Engineer: The target is a bacterial polyketide cyclase: MRHYENSITISASTEDLFAYIDDHIRLSSHMNKSSWMMGGGKMNTSIDEKGGKEIGSHIHMSGNVFGIKLYLDEVMTRREPPHLKEWETVGTPKLLIIGKYKMKVAITPQENGSLLQVSIDYELPTTYVWLGKLLSGVYAKWCVQQMIKSPQNYFNKQKS

The starting design is a 79-residue minibinder: GLKEKVDFFTSRSRIVIKAVKEEVEKARAKGISDKEKEREIEEIKLVGKLAIIALYMMLFGDYDDEDLKRLLRKTLAQI

Where do they meet?

Analyst: At a largely hydrophobic site. Binder helix 1 lies along the target's helical residues W130, L134, L135 and V138. Helix 2 reaches target M37, V65, F66, I68, L96, Y128, L131, Y139 and W142. Every structure and binding outcome here is a computational prediction, not a measurement.

Engineer: Is complex formation favoured or disfavoured by A51L in the binder?

Analyst: Strongly disfavoured, in the prediction. A51 on helix 2 rests against target L131, and with leucine no reliable binding arrangement emerges. There is probably too little room for a larger side chain.

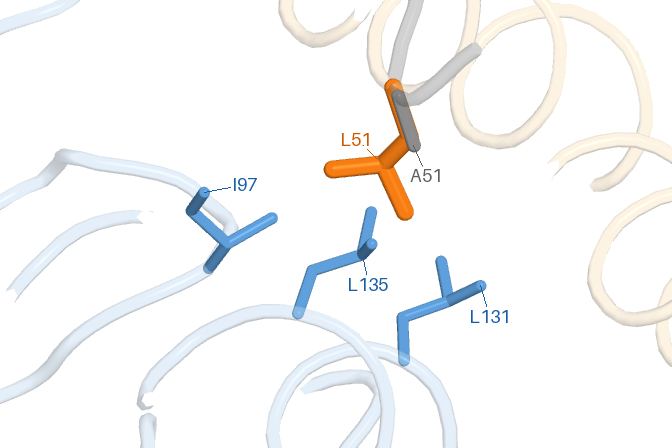
A51L beside target I97, L131 and L135, with the old side chain gray, the new one orange and target residues blue. In every panel, a dashed line is a polar contact in that particular model; the text follows the consensus of the predictions, so the two can differ.

Engineer: Tell me whether A51K affects binding.

Analyst: It seems to: predicted binding weakens greatly. Again the binder cannot be placed with confidence. Lysine brings a charge toward target L131, but since leucine also fails, size is the likelier common cause.

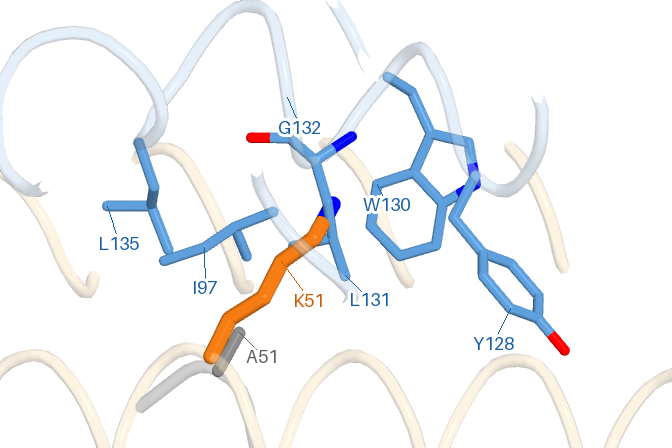
A51K overlaid on the earlier pose, near target I97, L131 and L135.

Engineer: Is the V20E variant worse at binding than the starting design?

Analyst: No, it's predicted to be better, and becomes the best design so far. Both side chains touch target W130 from helix 1, so the contacts don't explain the gain. Glutamate may suit a partly exposed position.

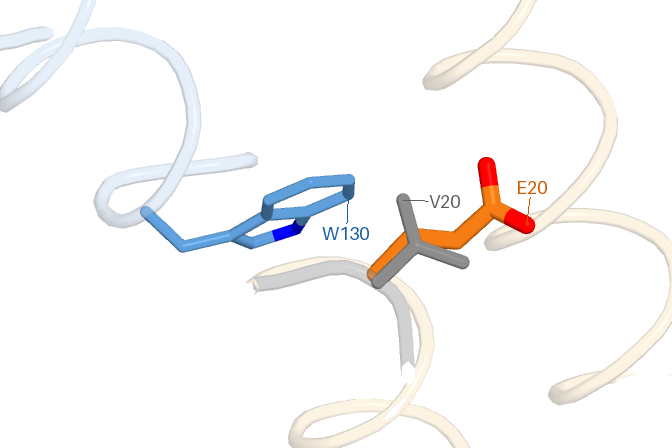
V20E beside target W130.

Engineer: If we swap in A19Q, does the binder hold on any differently?

Analyst: Yes, its modelled hold weakens. A19 on helix 1 touches target W130. Glutamine also reaches L134, and binder R12 gains a hydrogen bond to that residue's backbone. However, binder V16 loses target L134 and L135, and binder I44 loses W130, suggesting that the extra bulk disturbs neighbouring packing.

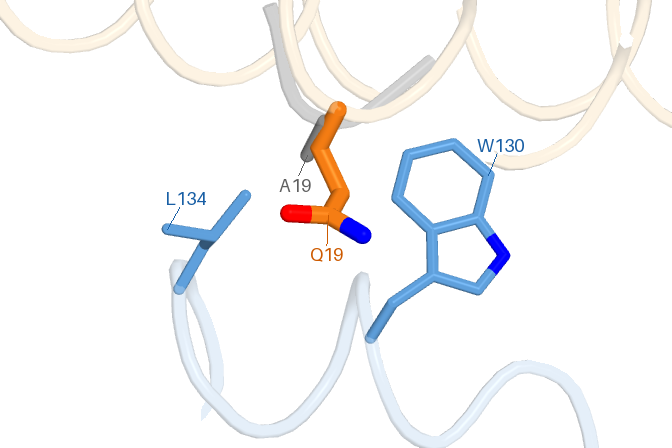
A19Q with target W130 and L134.

Engineer: Could you say whether M58T with D62E is a favourable change?

Analyst: No, it is computed to be highly unfavourable. M58 on helix 2 nestles against target V138, Y139 and W142, while threonine keeps only W142. In the binder's loop, D62 forms salt bridges with target K33 and K149, and glutamate keeps only the latter. Either loss could matter.

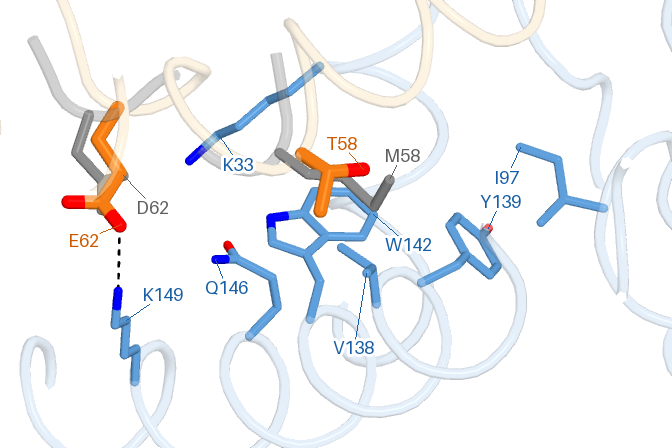
M58T and D62E with target K33, V138, Y139, W142 and K149.

Engineer: Does A19Q with M57G represent an improvement?

Analyst: No, a predicted regression. Q19 again adds target L134 while binder I44 loses W130. On helix 2, M57 lies against target W36 and M37, whereas glycine only grazes M37. A19Q is already a setback alone, so glycine's share is unclear.

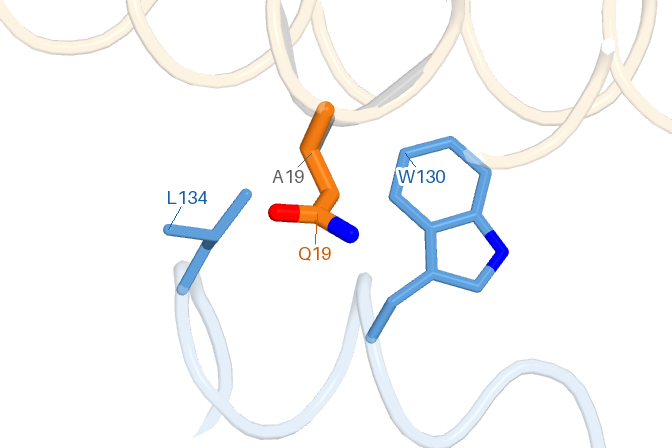
The A19Q replacement beside target W130 and L134.

Engineer: Is complex formation favoured or disfavoured by V47I with L55F?

Analyst: Heavily disfavoured, as modelled. On helix 2, position 47 keeps target Y128 and L131 but loses I68 and L96, and position 55 trades target L135 for V138. Both replacements are hydrophobic but larger, so the trouble is probably fit, at either position or both.

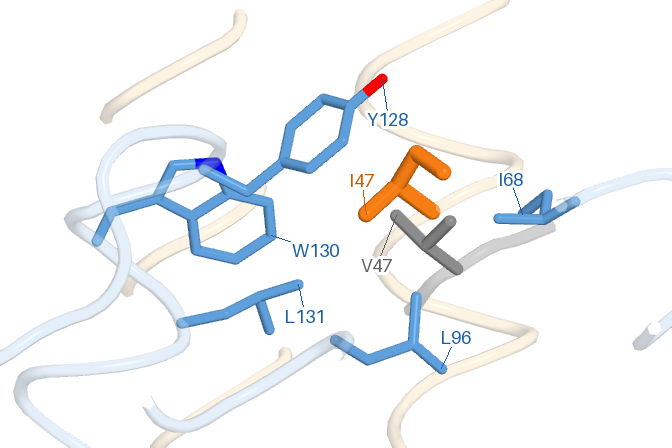
V47I among target I68, L96, Y128 and L131.

Engineer: Tell me whether A19Y with L50R affects binding.

Analyst: It seems to: computed binding weakens sharply. L50 on helix 2 contacts target G39, V65, F66 and L96, while arginine meets I68 and L96, and the binder shifts. Y19 still touches target W130, but binder E20 no longer does. A charge in a hydrophobic patch and bulk at 19 are both plausible causes.

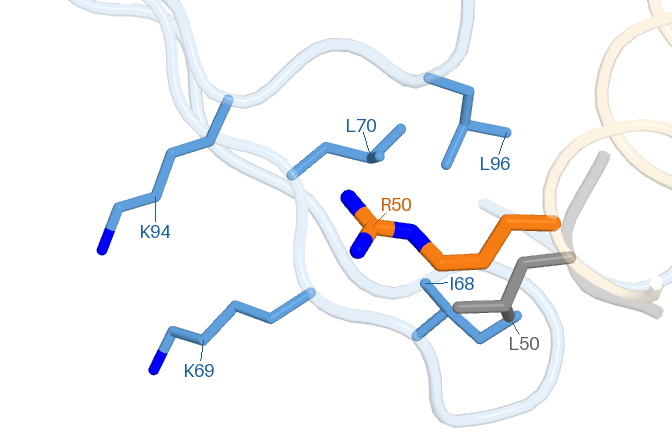
L50R near target I68 and L96, with the old binder overlaid on the new pose.

Engineer: Is the M57E variant worse at binding than the best design so far?

Analyst: No, it's expected to be better, and is carried forward with V20E. Glutamate keeps target W36 and gives up M37, while binder R12 gains a hydrogen bond to the backbone of target L134. That bond also appears in poorer variants, so it cannot be the whole explanation.

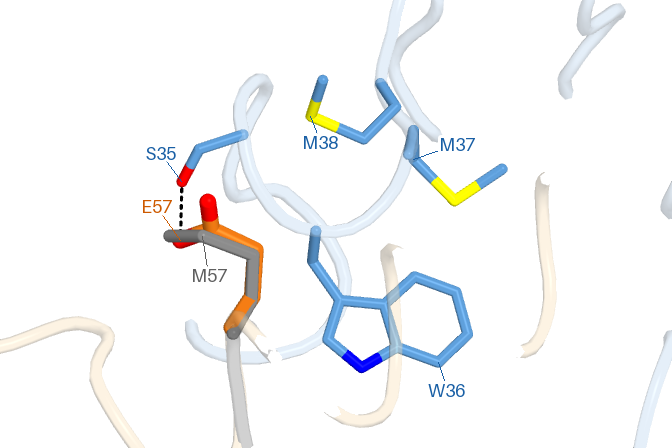
M57E beside target W36 and M37.

Engineer: If we swap in R12I and E20V, does the binder hold on any differently?

Analyst: Yes, it is predicted to lose much of its hold. On helix 1, isoleucine cannot make arginine's hydrogen bond and only brushes target L135 and V138, and the binder moves. V20 still touches target W130 but undoes an earlier gain, so R12I cannot be assigned the blame.

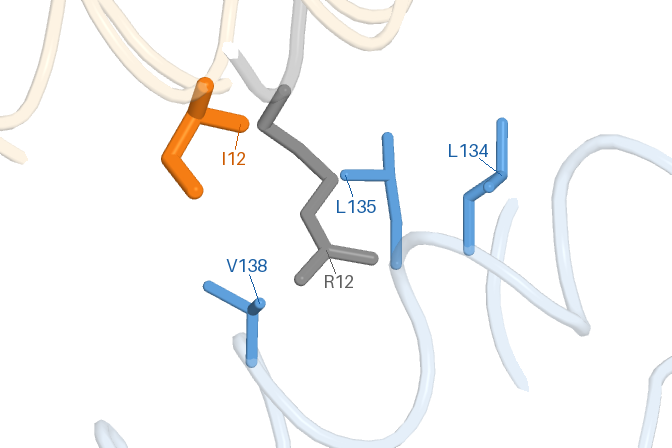
R12I with target L134, L135 and V138.

Engineer: Could you say whether E20P with E57Q is favourable?

Analyst: No, very unfavourable in the prediction. Proline stays against target W130 but may distort helix 1, where R12 and V16 both lose target L135. Q57 gives up target W36 and finds no lasting partner. The two effects can't be separated.

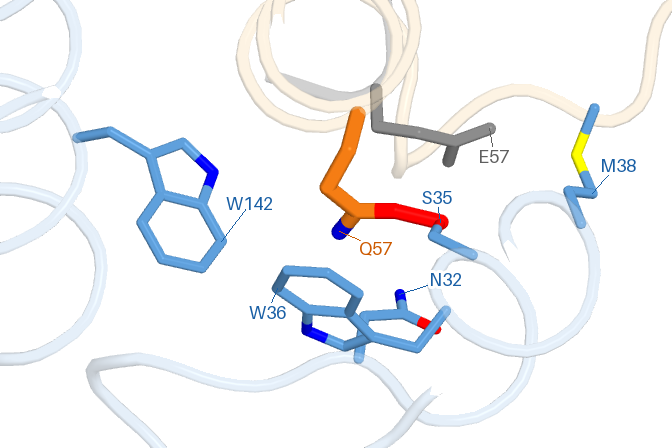
E57Q near target S35, W36 and M38.

Engineer: Does the A19V variant represent an improvement?

Analyst: No, a large modelled regression. Valine touches target W130 as alanine does, but binder I44 loses W130 and binder V16 loses L135. Glutamine causes those losses too, which suggests that position 19 needs to be small, whatever its polarity.

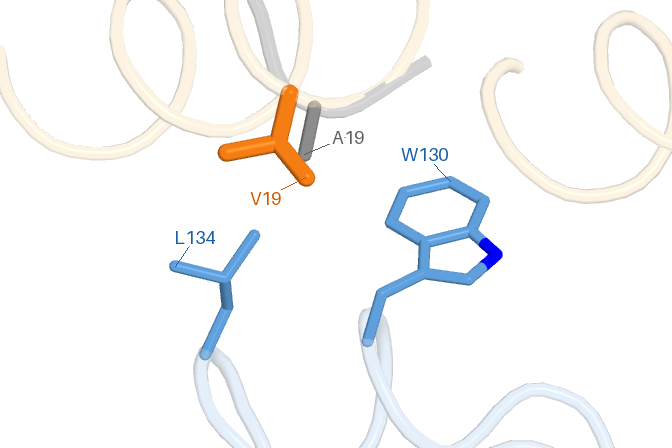
A19V beside target W130 and L134.

Engineer: Is complex formation favoured or disfavoured by I44V with A54Q?

Analyst: Neither; predicted formation is about the same, so the pair isn't kept. On helix 2, valine preserves the contact of position 44 with target W130, and position 54 moves from target W36 to Y139. Binder L50 loses target L96 with no evident net cost.

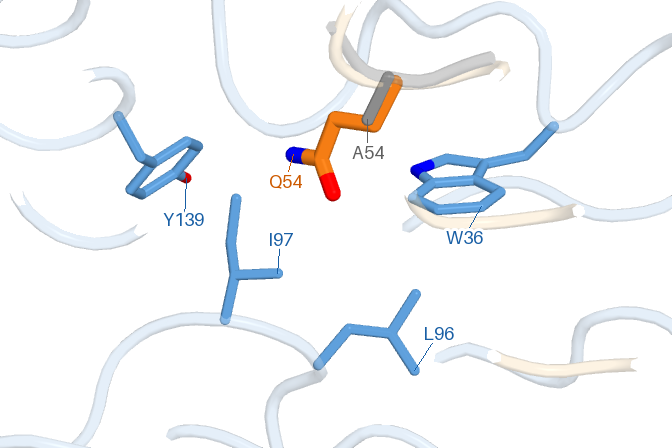
A54Q with target W36, L96, I97 and Y139.

Engineer: Tell me whether R12E affects binding.

Analyst: It doesn't appear to in the prediction, and R12 stays. Glutamate loses the hydrogen bond to the backbone of target L134 and only skims L134 and L135. Since even charge reversal is tolerated, that bond probably contributes little.

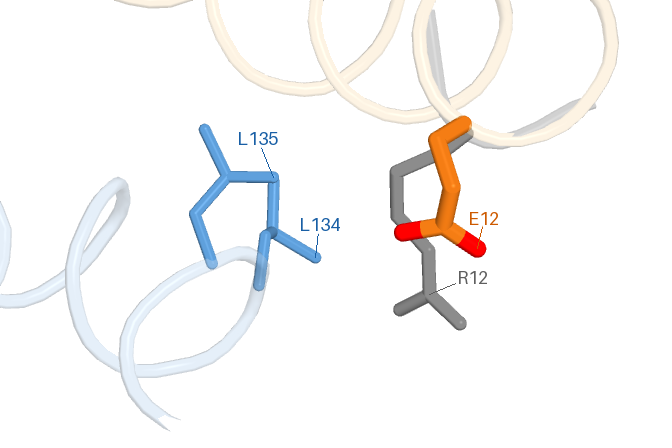
R12E beside target L134 and L135.

Engineer: Is I15K with E23V worse at binding than the best design so far?

Analyst: No, it's computed to be better, and both are carried forward. On helix 1, position 15 still touches target L134, and 23 still touches W130. Binder R12, I53 and A54 gain packing against target L134, W36 and M37, respectively. Valine may suit the tryptophan ring, while lysine can lend its carbon chain and leave its charge in water, but neither replacement is isolated.

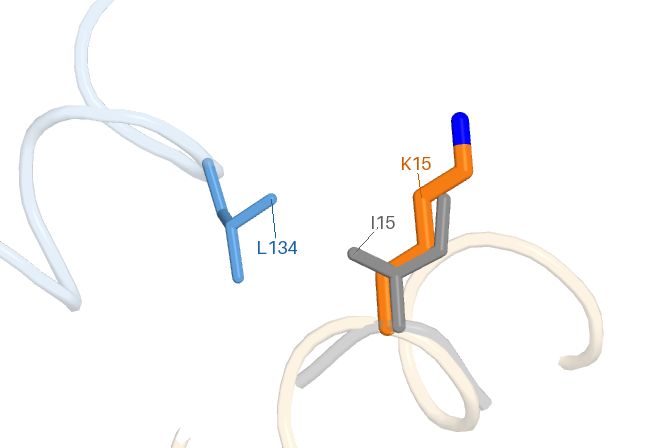
I15K beside target L134.

Engineer: If we swap in M58K, does the binder hold on any differently?

Analyst: Yes, its predicted hold is far weaker. Methionine contacts target M37, V138, Y139 and W142, with a backbone hydrogen bond to W142. Lysine retains only packing against W142. This hydrophobic, aromatic pocket probably accommodates a charge poorly.

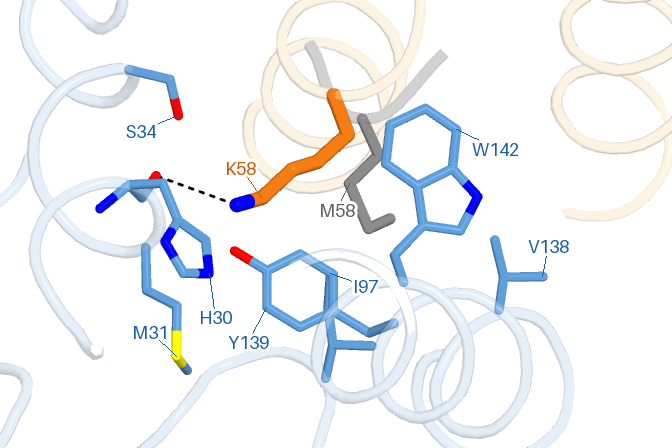
M58K among target V138, Y139 and W142.

Engineer: Could you say whether L55I is a favourable change?

Analyst: No, it is modelled as strongly unfavourable. Both side chains touch target L135, and binder R12 merely loses its packing against L134, which hardly explains so large a drop. Isoleucine's branch near the backbone may fit this helical position badly.

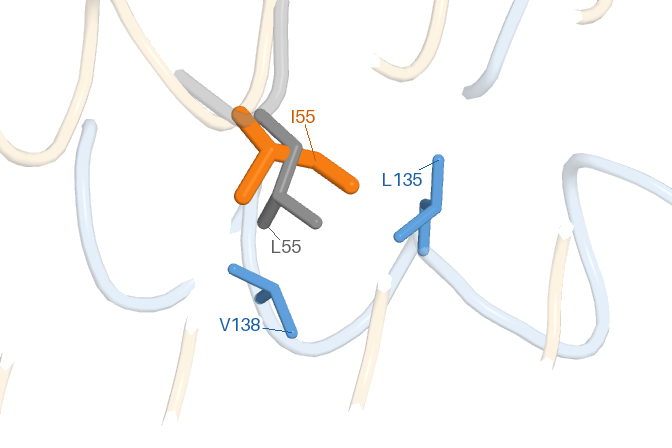
L55I with target L135 and V138.

Engineer: Does the R12Q variant represent an improvement?

Analyst: No; expected binding is neither better nor worse, and R12 remains. Glutamine keeps the hydrogen bond to the backbone of target L134 but loses packing against L134 and L135. Like R12E, it suggests that this position accepts various long polar side chains.

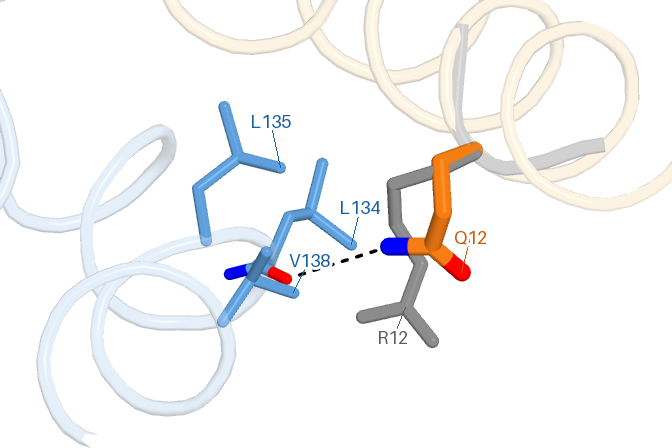
R12Q near target L134, L135 and V138.

Engineer: Which design is best overall?

Analyst: The one carrying I15K, V20E, E23V and M57E. Its interface is confidently modelled, and it is predicted to bind far better than the start: GLKEKVDFFTSRSRKVIKAEKEVVEKARAKGISDKEKEREIEEIKLVGKLAIIALYEMLFGDYDDEDLKRLLRKTLAQI

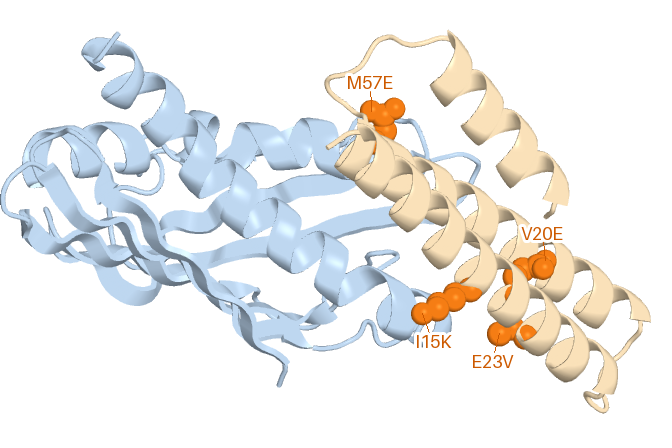
The whole final complex, with the target pale blue, the binder pale orange and side chains that differ from the start as orange spheres.

Engineer: What does this target want from a binder?

Analyst: The predictions favour a closely fitted hydrophobic face on helix 2. That means alanine at 51 against target L131, leucine at 55 against L135, and methionine at 58 against V138, Y139 and W142. Binder V47 and L50 cover the patch around target F66, I68 and L96, though the evidence for them comes from paired replacements. On helix 1, alanine is favoured at 19, beside target W130.

Around that core, they favour glutamate at binder positions 20 and 57, and lysine at 15 together with valine at 23, while 12 accepts arginine, glutamate or glutamine. They argue against enlarging 19 or 51, putting lysine at 58 or isoleucine at 55 and, less certainly, placing arginine at 50 or proline at 20.